How does a small antibody domain get a grip on a surface where charged and aromatic side chains lie side by side? Burying a charge costs water that a partner must replace, while a ring needs a neighbour of the right shape. That is the problem posed by our target, a DUF4258 domain-containing protein from Thermodesulfobacteriota, and our binder is a nanobody. Nobody has measured binding here: every structure and effect comes from a predictive model.

The target: MIEEIRKKVKTGDYRLTLHAFERCVERDISPDELKEVIISGEIIESYPEDKYGPSCLIWGMTERGRILHVQCSLNPIWIITAYDPTLNPEEWDADFKRRQ

The starting nanobody: QVKLEESGGGLVQAGGSLRLSCAASGSIDYIKSMGWFRQAPGKEREFVADILYAFEKPYYADSVKGRFTIYRDNYKNTVYLQMNSLKPEDTAVYYCNAKLEWSRNDYWGQGTQVTVSS

Predicted starting complex, target first:
Amino acid sequence: MIEEIRKKVKTGDYRLTLHAFERCVERDISPDELKEVIISGEIIESYPEDKYGPSCLIWGMTERGRILHVQCSLNPIWIITAYDPTLNPEEWDADFKRRQ
Amino acid sequence: QVKLEESGGGLVQAGGSLRLSCAASGSIDYIKSMGWFRQAPGKEREFVADILYAFEKPYYADSVKGRFTIYRDNYKNTVYLQMNSLKPEDTAVYYCNAKLEWSRNDYWGQGTQVTVSS
Repeated sequence: MIEEIRKKVKTGDYRLTLHAFERCVERDISPDELKEVIISGEIIESYPEDKYGPSCLIWGMTERGRILHVQCSLNPIWIITAYDPTLNPEEWDADFKRRQ
Repeated sequence: QVKLEESGGGLVQAGGSLRLSCAASGSIDYIKSMGWFRQAPGKEREFVADILYAFEKPYYADSVKGRFTIYRDNYKNTVYLQMNSLKPEDTAVYYCNAKLEWSRNDYWGQGTQVTVSS
């Protein structure tokens, strides 16, 4: 699953929702950082019955060491949102991979 | 934390209209959807409508399609429910609901009473 997502992201076969774009601007998350997280990261949650269609949450670290979560749909791939989970540390474990 | 404040409820005759408002404050940057549920006396809380911020896509319960419209004001983090052609069976307490990007739990307002007389 994640290898198919990585393949499509590497070839530009994905889109950002307007919401995701606006949130990335507000949160200072670059398109390069989104790709870094998706290509090197791992799926930490799956949402097979999401209203967006099947989607997942990807955890990853940017080249500068920033932890991000990226939610994306599957087939087609839409970036639904992205955020820095360290800004809400009470919601996550020490690695920011599991909910508390 | 997100705080939700509803307004716009009241008494209206059947066939009439009301507009509900819900203003969000607090951690509003992380809201991914807002919507409305309702609860009539002696019944379970039921879904009415919501709007997903990604795609700006509204969803409606079958019982309200064509009569109710949900929309939002991006600048005020306020969602509205325009309720037209109201029926006595629409009588309920209407609750605003918000979902955050990371949270498993929903946030709820205190509710606003809508009463539709015949």

Residues are numbered straight along each chain, with no antibody scheme. Each variant is compared with the working design, the best one so far.

Take binder R104, in the CDR3 loop, which lies against target R99, positive beside positive. Is R104N tolerated without loss of affinity?

Prediction: Yes, with affinity about unchanged. The asparagine keeps the contact and hydrogen-bonds to R99. Removing a repulsion sounds helpful, but this one apparently costs little. We keep R104.

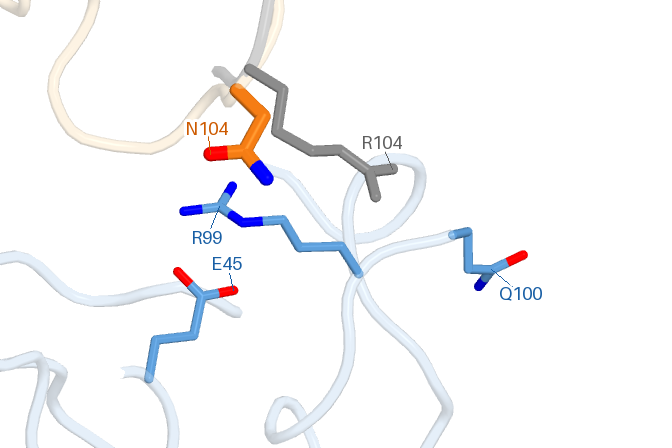
R104N near target E45, R99 and Q100, with the old side chain gray, the new one orange and target residues blue. Each close-up shows one of several predicted models, with close polar atoms joined by dashes; the description keeps to bonds found in a majority of the models.

Binder E101, also in CDR3, forms a salt bridge with target R27, hydrogen-bonds to H19 and T81, and rests against T81 and Y83. Does E101Q weaken the interaction?

Prediction: Yes, severely, and the model cannot place the binder with confidence. Glutamine has nearly the same shape but is neutral and swaps an acceptor oxygen for a donor group, so the charged carboxylate is probably what matters.

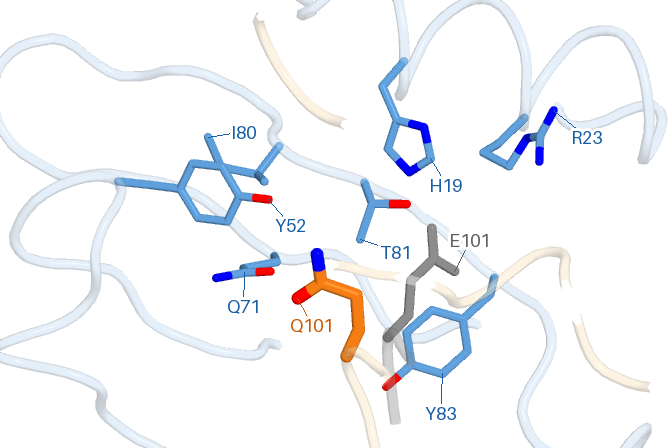
E101Q among target H19, R23, T81 and Y83.

In CDR2, binder L52 touches target K51 and Y52. Might L52Y make this a weaker binder?

Prediction: Not weaker; stronger, in fact. The new tyrosine lies against target Y52, though it gives up K51. A ring may meet another ring more fully than a branched leucine can. L52Y enters the working design.

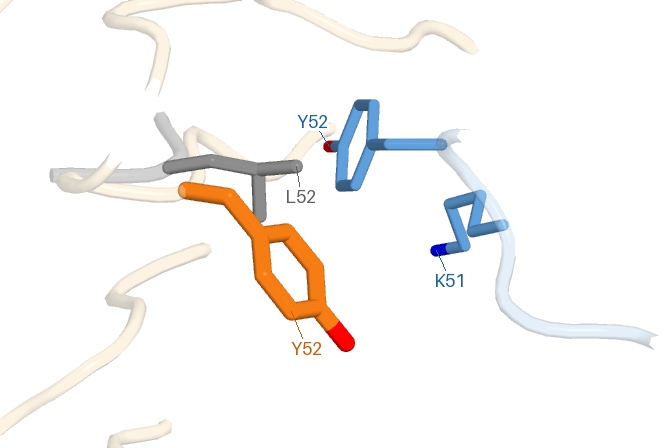
L52Y beside target K51 and Y52.

Nearby, binder A54 just grazes target T17, H19 and I80. Is the A54L variant a stronger binder than the working design?

Prediction: No, far weaker, with no dependable binding geometry. Light contact need not mean spare room, and leucine probably crowds a space that suits a methyl group.

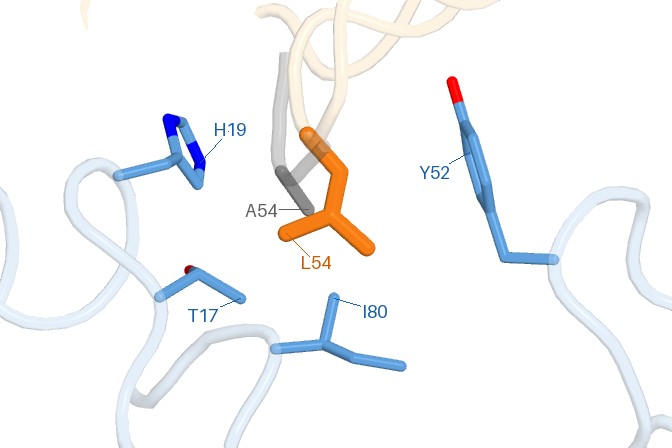
A54L with target T17, H19, Y52 and I80.

Binder Y53, in the same loop, leans on target H19. How does Y53R affect the thermodynamic favourability of binding?

Prediction: It goes down, and the binder's placement becomes uncertain. A plausible reading is that a flexible cation is a poor substitute for a ring beside this histidine, with target R23 nearby.

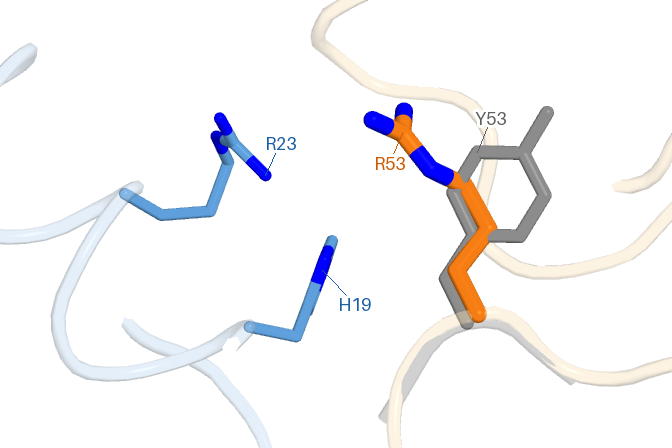
Y53R near target H19 and R23.

Binder I31, in CDR1, only brushes target H19; A54 grazes T17, H19 and I80; and P58, in CDR2, has no lasting contact. Are I31N, A54H and P58Y tolerated together?

Prediction: No, much affinity is lost, and no trustworthy complex emerges. Histidine at 54 would fit our suspicion of crowding, but the other mutations could disturb their loops, so we cannot assign blame.

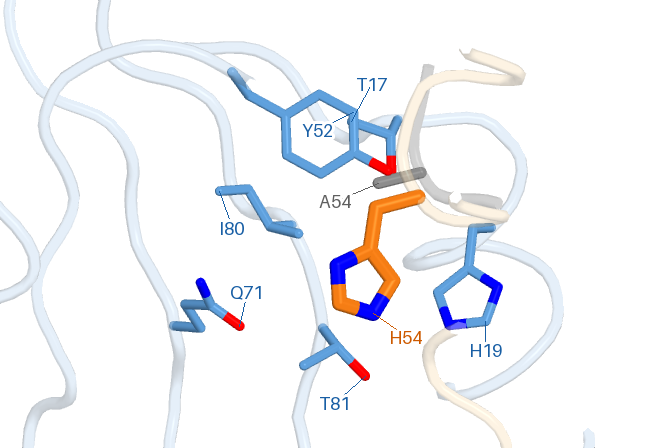
A54H among target T17, H19, Y52 and I80.

Binder D50, in CDR2, makes a salt bridge with target K51. Does D50M weaken the interaction?

Prediction: Yes, greatly, leaving the orientation of the binder unresolved. Methionine is longer and uncharged, and it likely deprives the lysine of a partner that compensates for lost water.

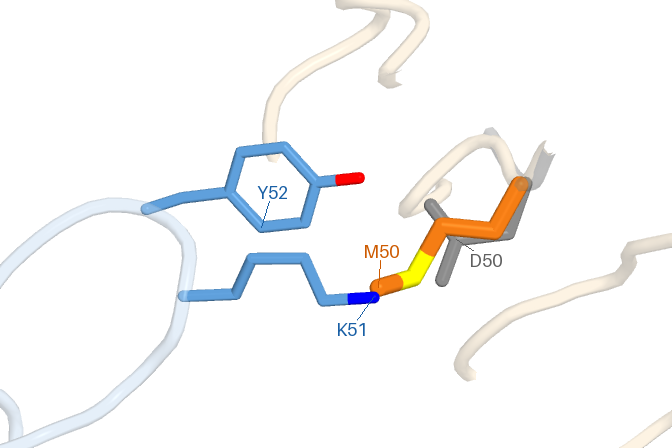
D50M near target K51 and Y52, with the variant laid onto the earlier design's pose.

Back in CDR3, binder W102 spreads across target Y83, N88 and E91, and a backbone hydrogen bond links it to R99. Would W102N give us a weaker binder?

Prediction: Yes, a weaker binder. Asparagine still touches Y83 and hydrogen-bonds to N88, but loses E91 and R99. Elsewhere, binder Y30 reaches target Y83, binder S103 bonds to target E91, and binder D29 escapes the like charge of target E26. These gains apparently cannot replace a broad ring.

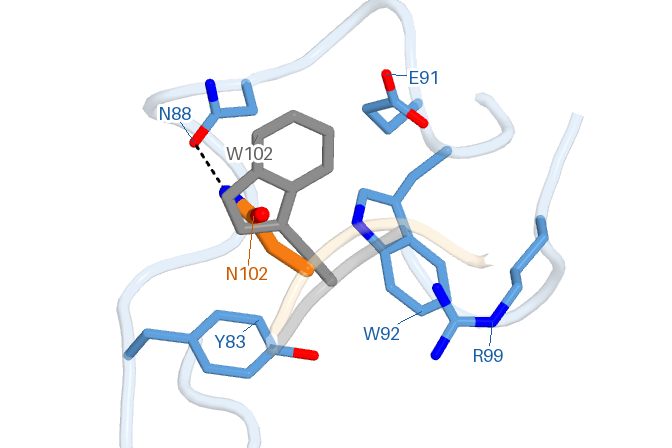
W102N with target Y83, N88, E91 and R99.

Binder I51, in CDR2, skims target Y52. E101 holds its network around target H19, R27 and T81, and R104, beside target R99, now also pairs with target E45. Is the variant with I51L, E101N and R104L a stronger binder?

Prediction: No, much weaker, and the model settles on no reliable arrangement. Losing the carboxylate at 101 could be enough, given E101Q, although the mutations are not separated here.

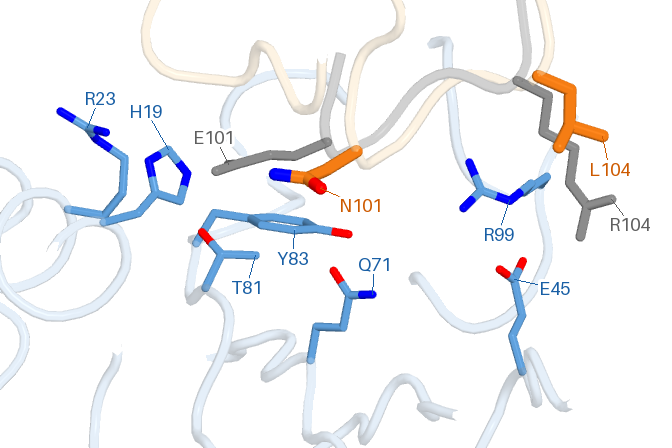
E101N and R104L with target H19, E45, T81, Y83 and R99.

Now consider binder R104 alone, with its salt bridge to target E45 and its contact with R99. What does R104K do to the favourability of binding?

Prediction: It is essentially unaffected. Lysine stays against R99, like charges still adjacent, and the E45 bridge disappears. That bridge seems to contribute little, and R104 stays.

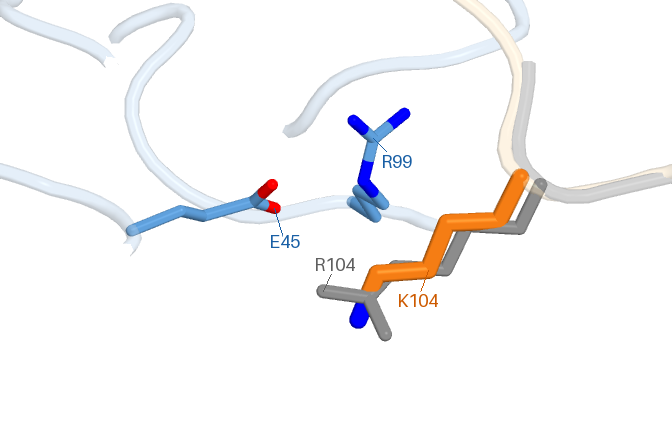
R104K between target E45 and R99.

Binder Y52 rests on target Y52, binder Y59 in CDR2 touches target K51 and Y52, and E101 pairs with target R27 while bonding to H19 and T81. Is the combination Y52F, Y59P and E101D tolerated?

Prediction: No, affinity falls sharply, and the docking is unreliable. Aspartate keeps the charge but may not reach, proline may distort the backbone, and phenylalanine lacks a hydroxyl. Any of these could contribute.

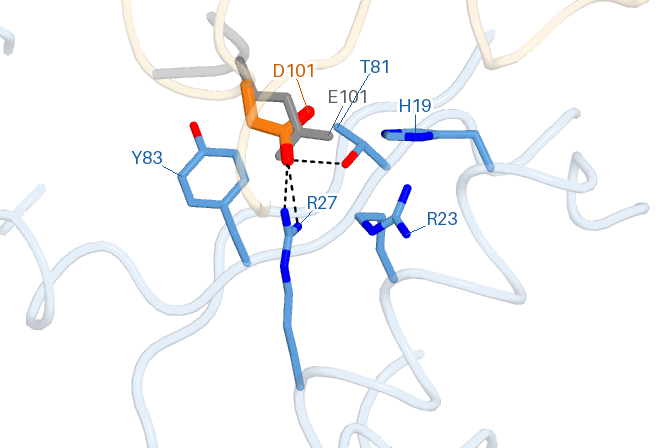
E101D facing target H19, R27, T81 and Y83.

Binder I28, in CDR1, makes no consistent contact; F55, in CDR2, lies against target T17 and W78; and W102 covers target Y83, N88 and E91. Do I28V, F55Y and W102Y together weaken the interaction?

Prediction: No, the interaction tightens. Binder V28 still has no steady partner, Y55 keeps T17 and trades W78 for I80, and Y102 retains the tryptophan's contacts while adding a hydrogen bond to N88. Binder D50, A54 and S103 gain contacts with target Y52, H19 and E91 respectively, while binder Y59 lets go of K51. Rings with a polar tip may suit these partly polar patches, but no single mutation can claim the credit. All three are carried forward.

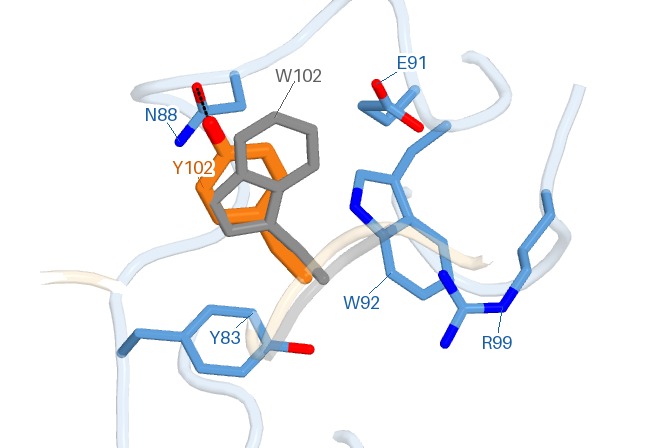
W102Y with target Y83, N88, E91 and R99.

Binder Y53 leans on target H19, Y102 covers target Y83, N88 and E91, and its CDR3 neighbour S103 hydrogen-bonds to E91. Might Y53N, Y102R and S103F make a weaker binder?

Prediction: Yes, far weaker, with no convincing placement. Two rings and a hydrogen-bonding hydroxyl go at once, and we cannot tell which loss matters most.

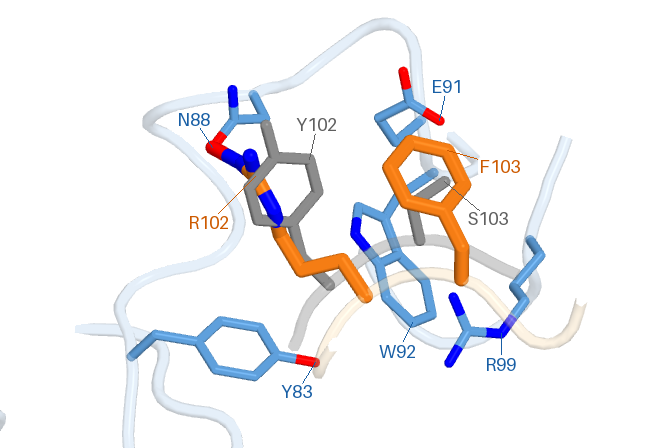
Y102R and S103F near target Y83, N88, E91 and R99.

Binder S33, in CDR1, makes only glancing contact with target Y52. Is the S33T variant a stronger binder than the working design?

Prediction: Yes, stronger. Threonine sits properly against target Y52, its extra methyl group perhaps filling a small gap. The gain comes even though binder Y53 and A54 ease away from target H19 and binder Y102 loses its hydrogen bond to N88. S33T joins the working design.

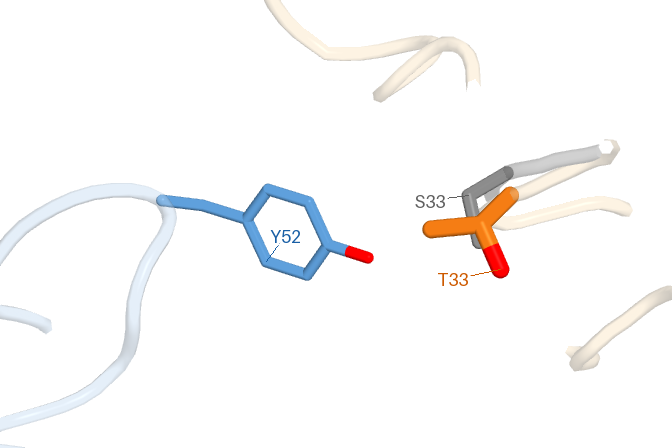
S33T next to target Y52.

Return to binder Y52, ring against ring with target Y52. How is the favourability of binding affected by Y52D?

Prediction: It drops steeply. Aspartate still touches the target tyrosine, but binder T33 and D50 no longer nestle against that ring, and framework F47 leaves target K51. New contacts, from binder Y55 and K57 to target Y52 and from A54 to H19, do not compensate. A small anion probably cannot cover the ring as leucine or, better, tyrosine does.

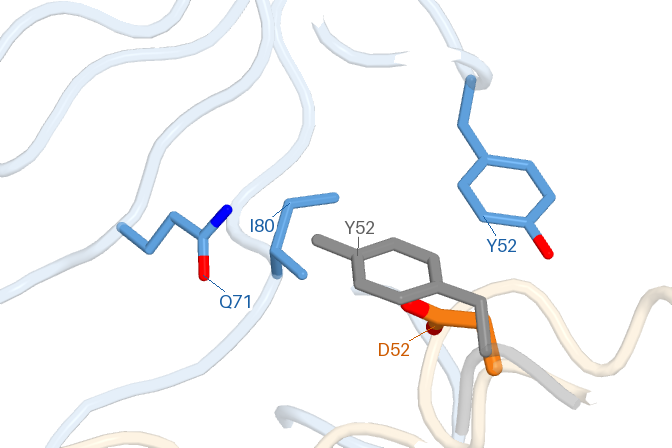
Y52D with target Y52, Q71 and I80.

Binder Y102 lies across target Y83, N88 and E91, with a backbone hydrogen bond to R99. Is Y102L tolerated without loss of affinity?

Prediction: No, the loss is large. Leucine keeps Y83 and N88, but the backbone bond moves from R99 to N88, and both it and binder S103 lose target E91. Alongside W102N, this suggests that the patch needs a broad aromatic side chain, and that hydrophobicity alone is insufficient.

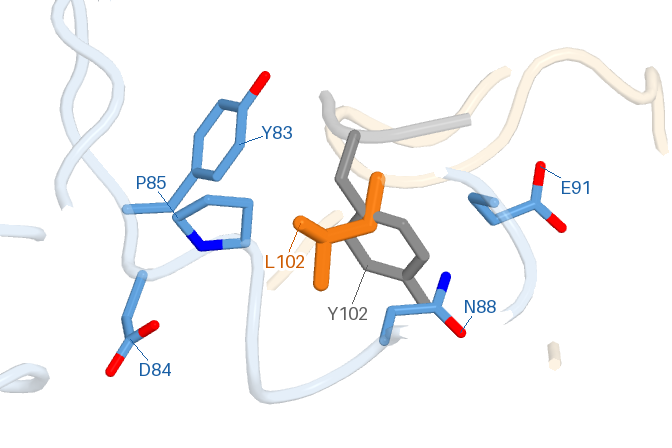
Y102L among target Y83, P85, N88 and E91.

Binder Y30, in CDR1, rests against target R27, Y53 now only skims target H19, and R104 adjoins target R99. Do Y30Q, Y53H and R104Y weaken the interaction?

Prediction: Yes, by a wide margin. Binder Q30 merely grazes R27 and N88, H53 remains marginal, and F47 loses target K51. Yet binder Y104 hydrogen-bonds to E45 and R99, D29 gains a salt bridge with R27, and A54 meets H19. The contacts do not readily explain so large a drop; losing the ring against R27 is one untested possibility.

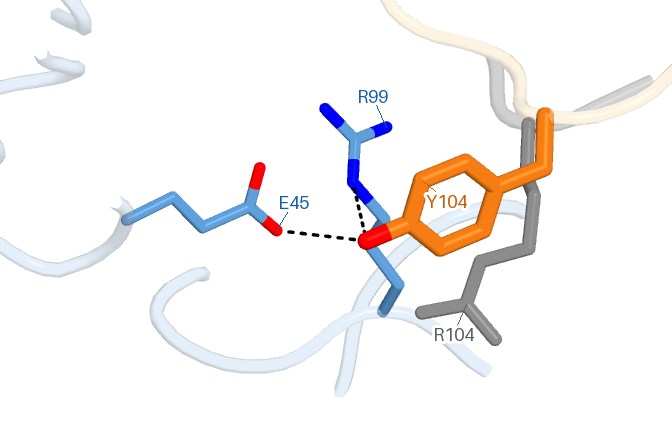
R104Y with target E45 and R99.

Within CDR3, binder E101 engages target H19, R27 and T81, Y102 covers Y83, N88 and E91, and R104 touches R99. Would E101I, Y102R and R104F together give a weaker binder?

Prediction: Yes, very much weaker, and the model offers no credible complex. The variant discards both the carboxylate at 101 and the ring at 102, each costly to replace on its own, so either could account for the result.

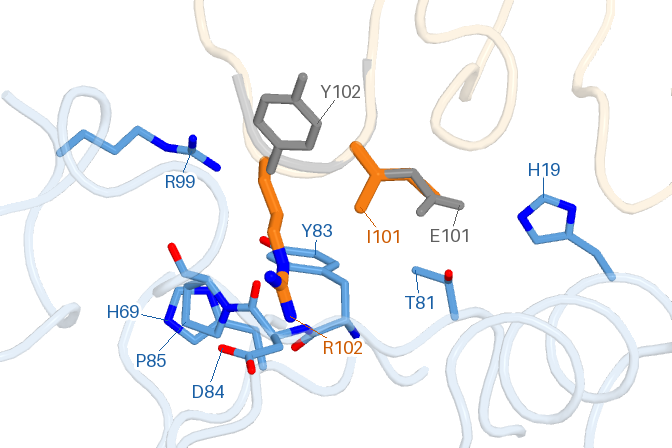
E101I and Y102R near target H19, T81, Y83 and R99, with the variant laid onto the earlier design's pose.

The best design overall carries I28V, S33T, L52Y, F55Y and W102Y. It is predicted to bind far better than the starting nanobody, with a confidently modelled interface.

Its sequence: QVKLEESGGGLVQAGGSLRLSCAASGSVDYIKTMGWFRQAPGKEREFVADIYYAYEKPYYADSVKGRFTIYRDNYKNTVYLQMNSLKPEDTAVYYCNAKLEYSRNDYWGQGTQVTVSS

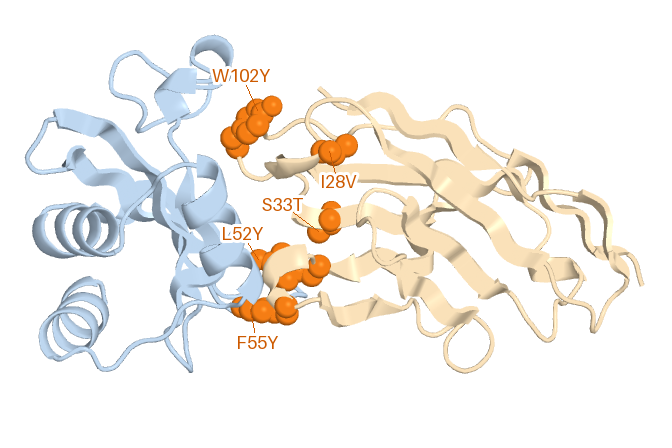
The final complex, with the target pale blue, the binder pale orange and the side chains that differ from the start as orange spheres.

So what does this target want from a binder? The predictions favor two acidic anchors: a glutamate at binder 101 to meet target H19, R27 and T81, and an aspartate at 50 for target K51. They favor an aromatic side chain at 102 across target Y83, N88 and E91, and a tyrosine at 52, supported by threonine at 33, against target Y52. Tyrosine at 55, beside target T17 and I80, belongs to the best design, though its own contribution is never isolated. Position 104 looks more forgiving, accepting asparagine or lysine with no predicted gain or loss.

The same predictions argue against neutralising either anchor, adding bulk at 54, placing arginine at 53 or aspartate at 52, and trading the ring at 102 for a smaller side chain. An extra hydrogen bond elsewhere is no reason to expect tighter binding if it comes at the price of those anchors and rings.